A nanobody against a phage tail fiber protein

Look first at one tyrosine, flanked by a second tyrosine and a histidine in a short helix. It belongs to our target, a phage tail fiber protein from Enterobacteriaceae, and beside it run loops rich in aromatic side chains. Every structure and binding effect here is a computational prediction, with no experimental measurement behind it.

The target: MLTLKNITRYIPEFPADFPDVVWLQTEDGLDWYYHRARFADDTVKICYDKTGLIRSFSTDVQHLSPEGFSVTEVSPASIPEGMKDPAGWCWDGKKIKPVTTVVTTRTRAELLADLARLQAEIESLKD

The starting nanobody: QVQLVESGGGLVQAGGSLRLSCAASGYIDDIYIMGWFRQAPGKEREGVAAMYLFGGTTLYADSVKGRFTISRDKGKNTVYLQMDSLKPEDTATYYCAAGEGDKVPKSSVQWGQGTQVTVSS

Backbone model:
């Protein structure tokens, strides 16, 4: 099973003056467009973020938008029966699993602390 | 090192066709992309068409889409540029280029010597 990790933009030495191309590489410097052809035709390609959350999947790797994510392939049998879209599913490196939602009976103080933390995080993302 | 040999340039009337060839030799195992670039006098070099040698993805400049076709021989590192419906604006020196290396920073680009294409009115 092939995995192409942490895909980001880069400037290739081969001239990049073609419209509609955003040049992409893996974290270890492999060109995305060249290496995506190594995925098998009969696998499902899953696109996941740094936390393992699945963002998209397709049997056709060309339908994925891999920038900012990682891509791996699994057999179709590995796709959970309830997975019609990627929401609520994560990749742990071996299996697709439901995201465990922490159901909390938090106190008012705990909720206010979380609110303050989220507000600070949002403020740090300005501009 | 990879060596690139271009052929097929020439003089043609507007509306005509030419087929350019680019043969790669030498250390060809690491070539991942080949393409065509052109430069007219007084202008910057621009990309025309390119092809990934594994998987076969093709790229075209908007100015040539529908008129030019990049292709390759199966199992060879020779690419072709079929140029149809040629216009005087297509007049330029056409360069073949090959991208080497499947990893950055080991990537490098090799260029051919160029072949002249002249399209007369």
């Amino acid at each position: 099973m092939l995995t192409l990790k942490n895909i980001t933009r880069y400037i290739p030495e081969f001239p990049a003056d073609f419209p509609d191309v955003v040049w992409l590489q893996t974290e270890d410097g492999l060109d995305w467009y060249y290496h995506r052809a190594r995925f098998a035709d009969d696998t499902v390609k899953i696109c996941y973020d740094k936390t393992g959350l699945i963002r998209s999947f397709s049997t056709d790797v060309q339908h994925l938008s891999p920038e900012g994510f990682s891509v791996t392939e699994v057999s179709p049998a590995s796709i959970p029966e309830g997975m019609k879209d990627p929401a609520g599913w994560c990749w742990d490196g071996k299996k697709i699993k439901p995201v465990t939602t922490v159901v909390t009976t938090r106190t008012r103080a705990e909720l206010l602390a979380d609110l303050a933390r989220l507000q600070a995080e949002i403020e740090s993302l300005k501009d | 090192q990879v060596q690139l040999v271009e052929s097929g340039g020439g003089l043609v009337q507007a509306g005509g066709s030419l087929r350019l060839s680019c043969a790669a030799s030498g250390y060809i195992d690491d070539i991942y992309i080949m393409g065509w670039f052109r430069q007219a006098p007084g202008k910057e070099r621009e990309g025309v068409a390119a092809m990934y040698l594994f998987g076969g993805t093709t790229l075209y400049a908007d100015s040539v889409k529908g008129r030019f076709t990049i292709s390759r021989d199966k199992g060879k590192n020779t690419v072709y540029l079929q140029m149809d419906s040629l216009k005087p604006e297509d007049t330029a020196t056409y360069y073949c280029a090959a991208g080497e290396g499947d990893k950055v920073p080991k990537s490098s680009v090799q260029w051919g010597q160029g072949t002249q294409v002249t399209v007369s009115s």

Numbering runs sequentially along each chain, without an antibody scheme. Our tyrosine is target Y34, and at the outset binder Y32, Y52 and F54 all rest against it. Each variant swaps binder residues in the best design so far, which we call the reference.

K to P at position 106 makes predicted binding no different. This CDR3 lysine has no steady contact to lose, though the variant's placement is too uncertain to interpret. The lysine stays.

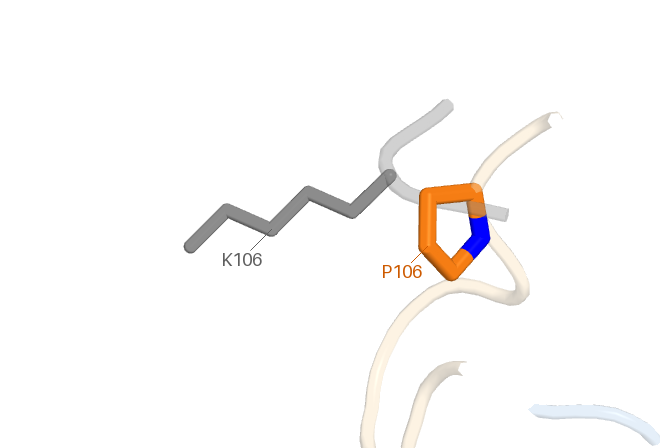
K to P at position 106, with no target residue near enough to draw; close-ups show old side chains gray, new ones orange and target residues blue. Throughout, dashed lines are the polar contacts of just the one model drawn; the text counts only contacts that most of the models share.

Introduce I to T at position 33 with G to R at position 55, and what you get is a predicted decline in binding. In the reference, I33 of CDR1 lies against target F14, and G55 of CDR2 grazes target A37. The variant has no reliable pose, but threonine may cover that phenyl ring poorly.

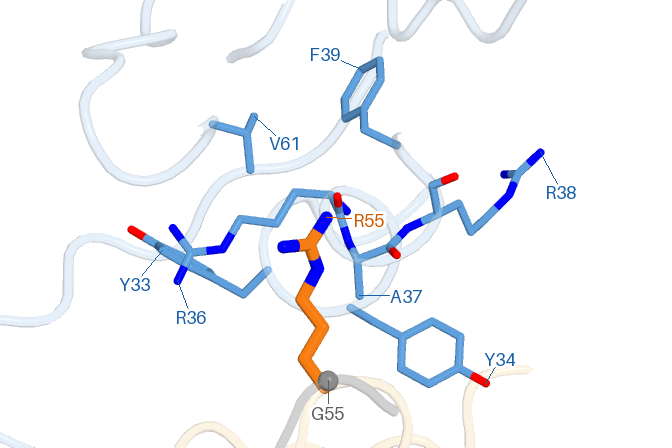
G to R at position 55, overlaid on the earlier pose, near target Y33, Y34, R36, A37 and R38.

The variant with Y to L at position 32 and G to K at position 55 is one to drop, as it is predicted to bind worse. It gives up a ring that touches target Y34 and puts a positive charge near target R38. Either could hurt, and the model cannot place it with confidence.

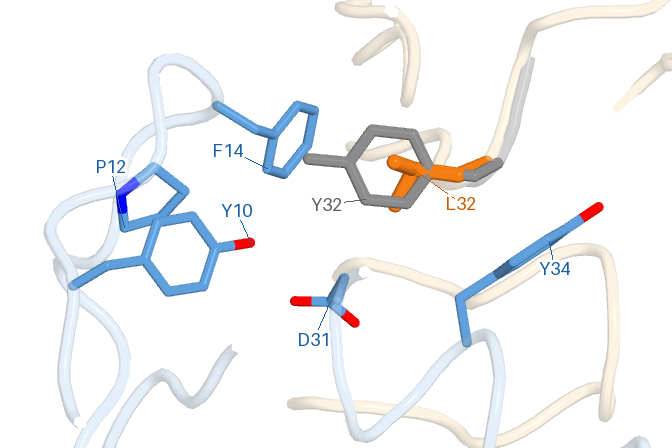
Y to L at position 32, overlaid on the earlier pose, near target Y10, P12, F14, D31 and Y34.

For P to N at position 105, the predicted affinity improves, and we have a new reference. Neither residue touches the target steadily, but nearby binder K103 gains a hydrogen bond to the backbone of target D28. Perhaps removing proline's rigid ring lets CDR3 settle differently.

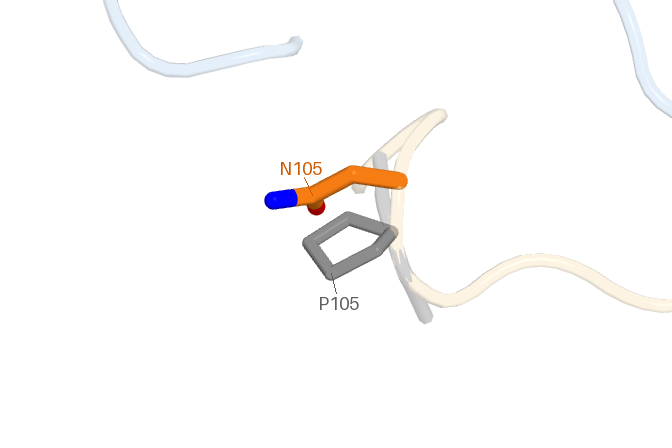
P to N at position 105, with no target residue close enough to show.

When introduced together, I to T at position 33 and D to L at position 102 severely impair predicted binding. Here I33 contacts target F14 and W23, while D102 only brushes target L30 and H35. No dependable pose emerges. Both variants with T33 fare poorly, but neither isolates it.

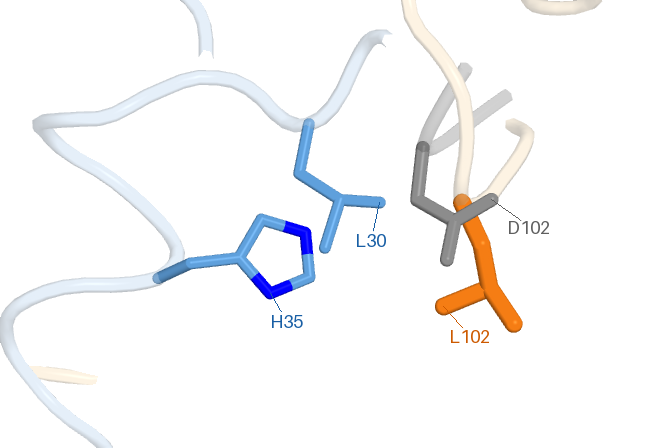
D to L at position 102, beside target L30 and H35.

Think of T to F at position 57 as a large predicted upgrade to binding. This CDR2 position trades a hydrogen bond with target R36 for packing against target Y33. Burying two aromatic surfaces is plausibly worth more than a polar bond that competes with water. F57 joins the reference.

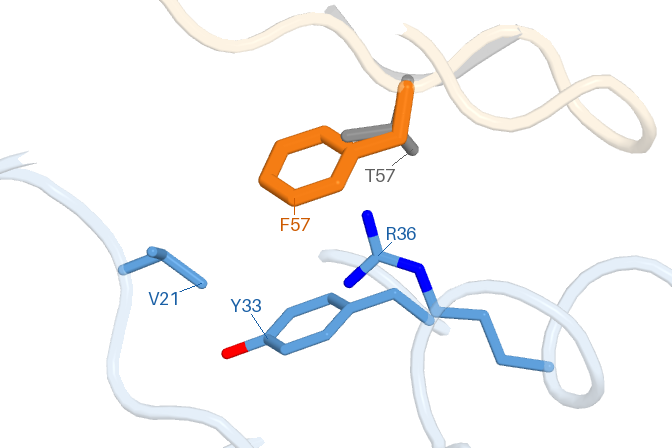
T to F at position 57, with target V21, Y33 and R36.

Y to K at position 52 with L to P at position 59 makes predicted binding much weaker. Binder Y52 nestles among target W23, D31, Y33 and Y34 and hydrogen-bonds to that aspartate, while L59 covers target F18, V21 and W23. The variant finds no convincing pose, possibly because two well-packed CDR2 side chains go at once.

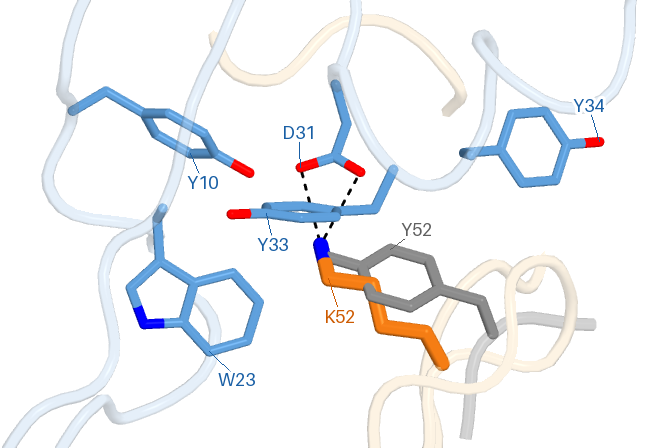
Y to K at position 52, among target Y10, W23, D31, Y33 and Y34.

Introduce Y to W at position 52 with V to W at position 109, and you get a steep decline in predicted binding. Both tryptophans keep their predecessors' partners, with W109 still on target E13 and F14. Elsewhere, binder I33 and A50 lose target F14, and binder F37 loses target P15. The extra bulk may prop the surfaces apart.

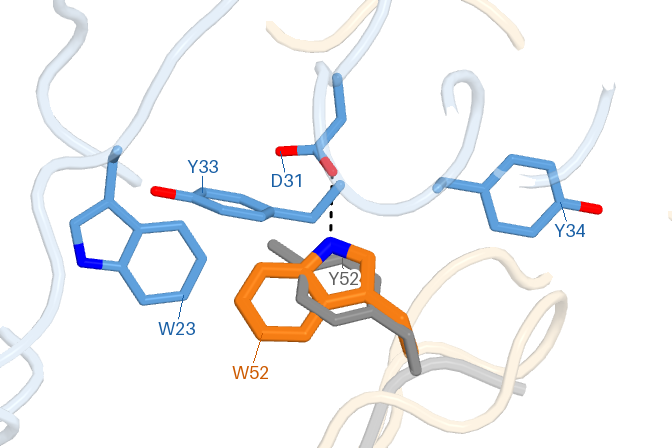
Y to W at position 52, among target W23, D31, Y33 and Y34.

The variant with I to D at position 31 and D to Y at position 102 is a keeper, predicted to bind better. Position 31, previously without a steady contact, now packs against target Y34 and hydrogen-bonds to it. Position 102 goes from skimming target G29 and L30 to lying against L30, Y34 and H35, with its backbone bonded to target D31 and H35. Binder I33 gains target P15, although binder Y32, I33 and A50 lose target Y34, W23 and F14, respectively. Both swaps carry forward, and we cannot divide the credit.

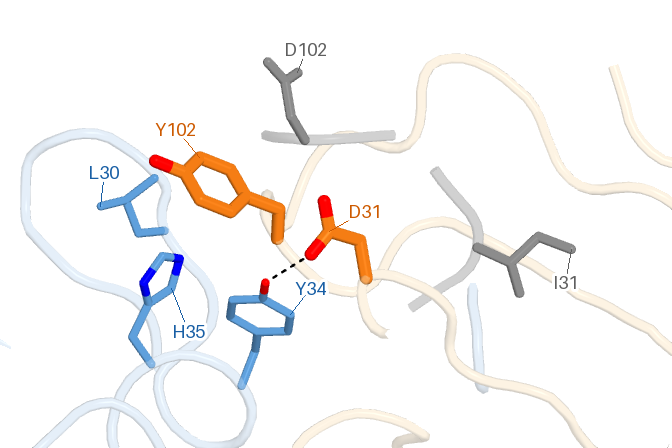
D to Y at position 102 and I to D at position 31, with the old binder overlaid on the new pose, beside target L30, Y34 and H35.

For Y to H at position 52 with G to R at position 55, the predicted affinity declines sharply. The pose is uncertain. Histidine may underfill the tyrosine's aromatic niche, but arginine at 55 has appeared in a weaker variant before.

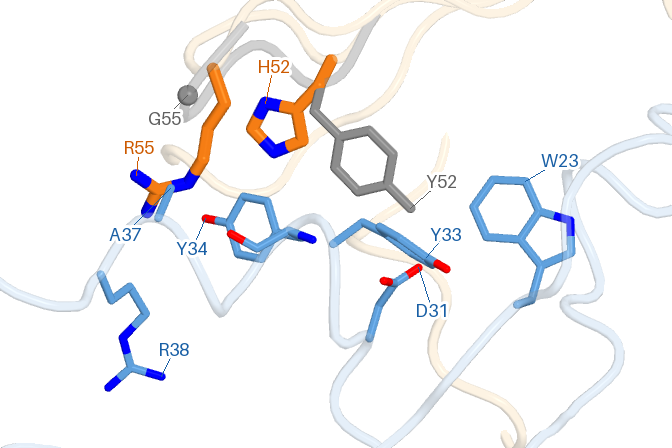
Y to H at position 52 and G to R at position 55, near target W23, D31, Y33, Y34, A37 and R38.

When introduced into this binder, L to I at position 59 has no clear effect on predicted binding. Isoleucine meets target F18 and W23 just as leucine does, so this patch seems to accept either shape. Binder Y102 slips off target L30 and H35 at no apparent cost. We keep the reference.

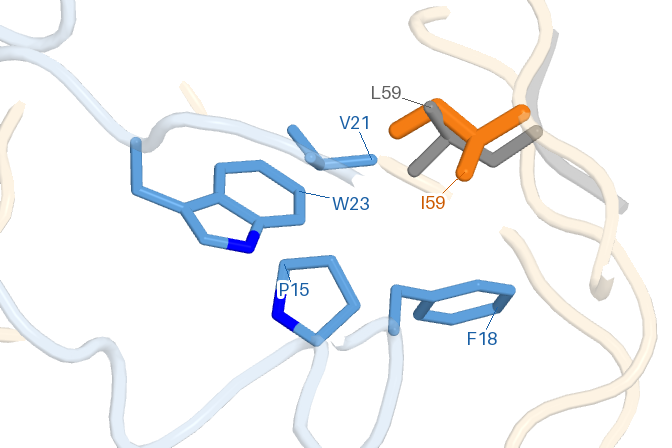
L to I at position 59, with target P15, F18, V21 and W23.

Think of G to M at position 99 as a large predicted downgrade to binding. Methionine packs against target F14, which the glycine hardly reaches, while binder I33 loses target P15. An added contact need not help: the side chain may crowd its neighbors, or CDR3 may need glycine's flexibility.

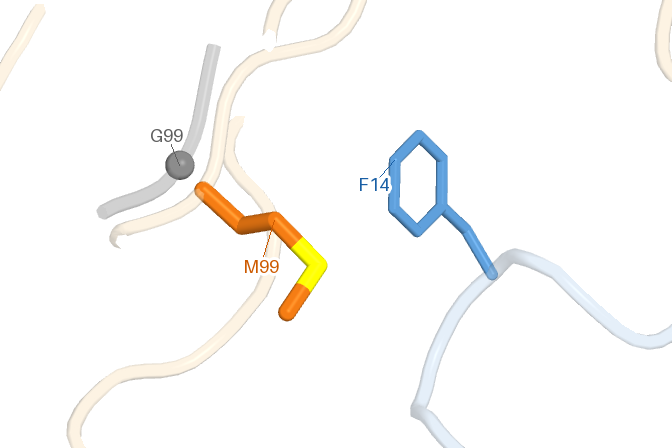
G to M at position 99, next to target F14.

F to Y at position 54 with Y to N at position 102 leaves predicted binding about the same, and the reference stands. Y54 keeps target Y34, A37 and R38. N102 retains both backbone bonds and the contact with Y34, gives up packing on L30 and H35, and adds a hydrogen bond to H35. A large ring at 102 appears optional, at least in this pairing.

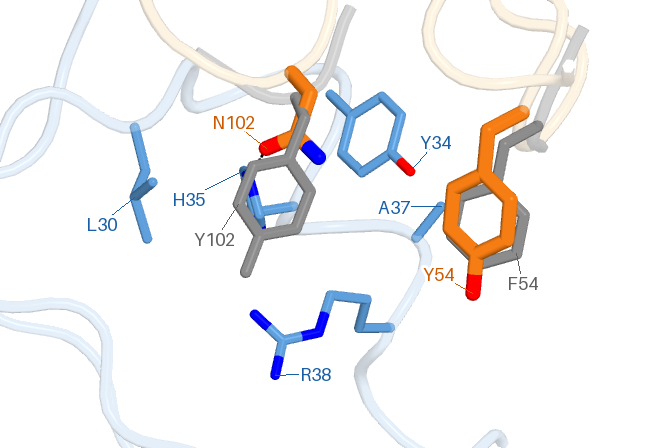
Y to N at position 102 and F to Y at position 54, near target L30, Y34, H35, A37 and R38.

Introduce F to L at position 54 with Y to G at position 102, and predicted binding declines. Leucine no longer reaches target R38. Glycine keeps the backbone bonds but loses all of the tyrosine's packing, and binder D31 stops packing on target Y34. Thinner coverage of the helix is a likely cause.

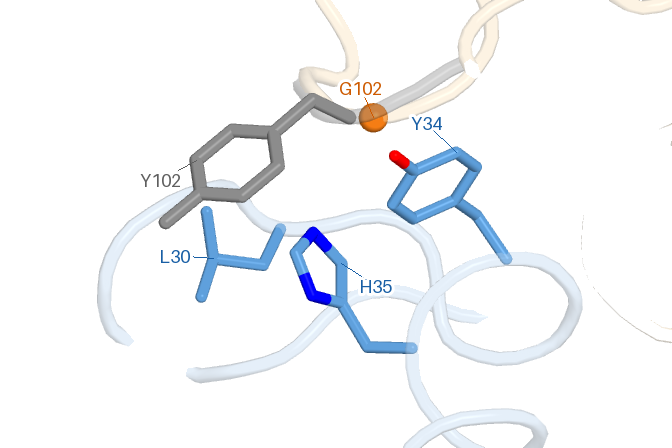
Y to G at position 102, beside target L30, Y34 and H35.

The variant with L to V at position 59 and K to Y at position 103 is predicted to bind better and becomes the reference. Valine holds target F18 and exchanges W23 for V21. Y103 settles on target L30, which the lysine only skims, and binder K106 gains a salt bridge to target D31. Better packing and charge pairing may both contribute, though neither swap is tested alone.

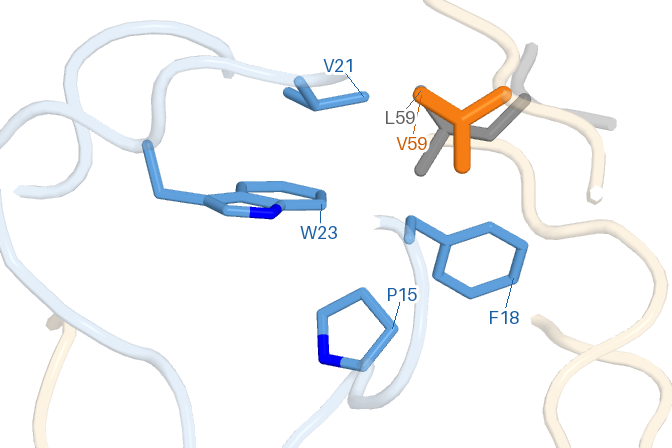
L to V at position 59, with target P15, F18, V21 and W23.

For G to F at position 55 with V to P at position 59, the predicted affinity declines. F55 reaches target Y33 and A37, P59 keeps F18 while trading V21 for W23, and binder A61 gains F18. But binder F54 loses target Y34. That loss may outweigh the gains, or proline may strain its strand.

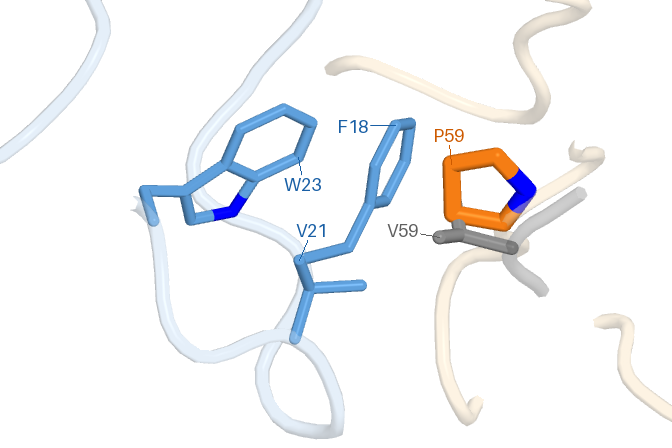
V to P at position 59, with target F18, V21 and W23.

When introduced together, Y to N at position 52 and Y to H at position 102 greatly impair predicted binding. H102 loses target L30 but keeps Y34, H35 and the backbone bonds, whereas N52 retains only glancing contact with target Y33 and Y34. Binder F57 picks up target W23, but binder D31 loses its packing on Y34 and K106 its salt bridge. The emptied niche at 52 is the likelier cause.

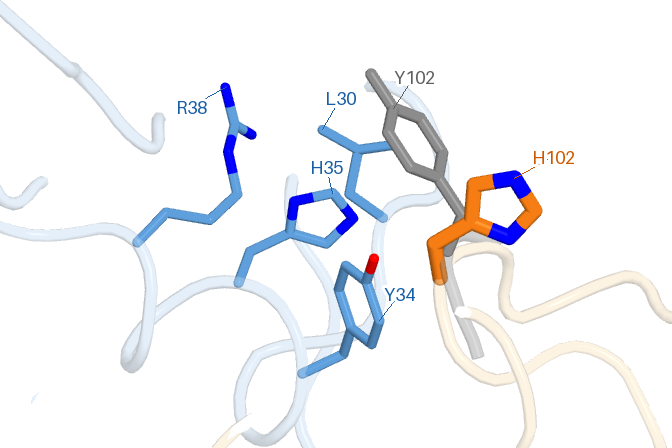
Y to H at position 102, near target L30, Y34, H35 and R38.

The best design overall is the reference carrying D31, F57, V59, Y102, Y103 and N105. It is predicted to bind far better than the start, with a confidently modelled interface.

Its sequence: QVQLVESGGGLVQAGGSLRLSCAASGYIDDDYIMGWFRQAPGKEREGVAAMYLFGGFTVYADSVKGRFTISRDKGKNTVYLQMDSLKPEDTATYYCAAGEGYYVNKSSVQWGQGTQVTVSS

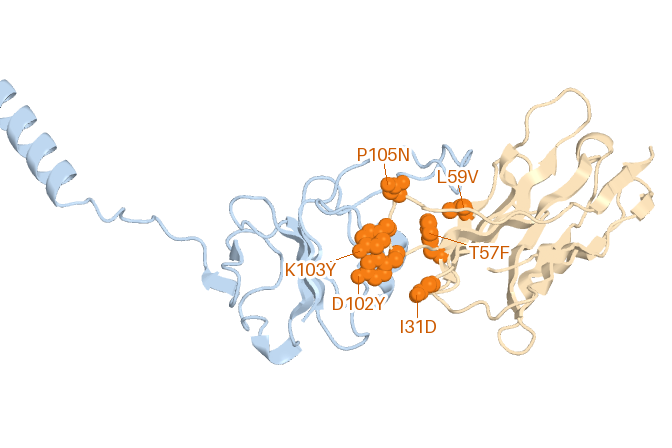
The final complex, with the target pale blue, the binder pale orange and the side chains changed from the start as orange spheres.

So what does this target want? Around its helix, the predictions favor aromatic binder residues: tyrosine at 52, phenylalanine or tyrosine at 54, and phenylalanine at 57 against target Y33. They favor an aspartate at 31 bonding to target Y34, alongside a residue at 102, such as tyrosine or asparagine, that packs there while its backbone bonds to target D31 and H35.

Over target F14, P15 and F18, they favor a close hydrophobic fit from binder I33, F37, A50, A97 and V109, with a branched aliphatic residue at 59. The favored design also sets Y103 on target L30 and pairs binder K65 and K106 with target D20 and D31.

The predictions favor asparagine over proline at 105 and argue against filling in G99. They also caution against replacing Y52 or G55, threonine at 33, proline at 59 and tryptophan at 109, though each of those is seen only alongside another swap.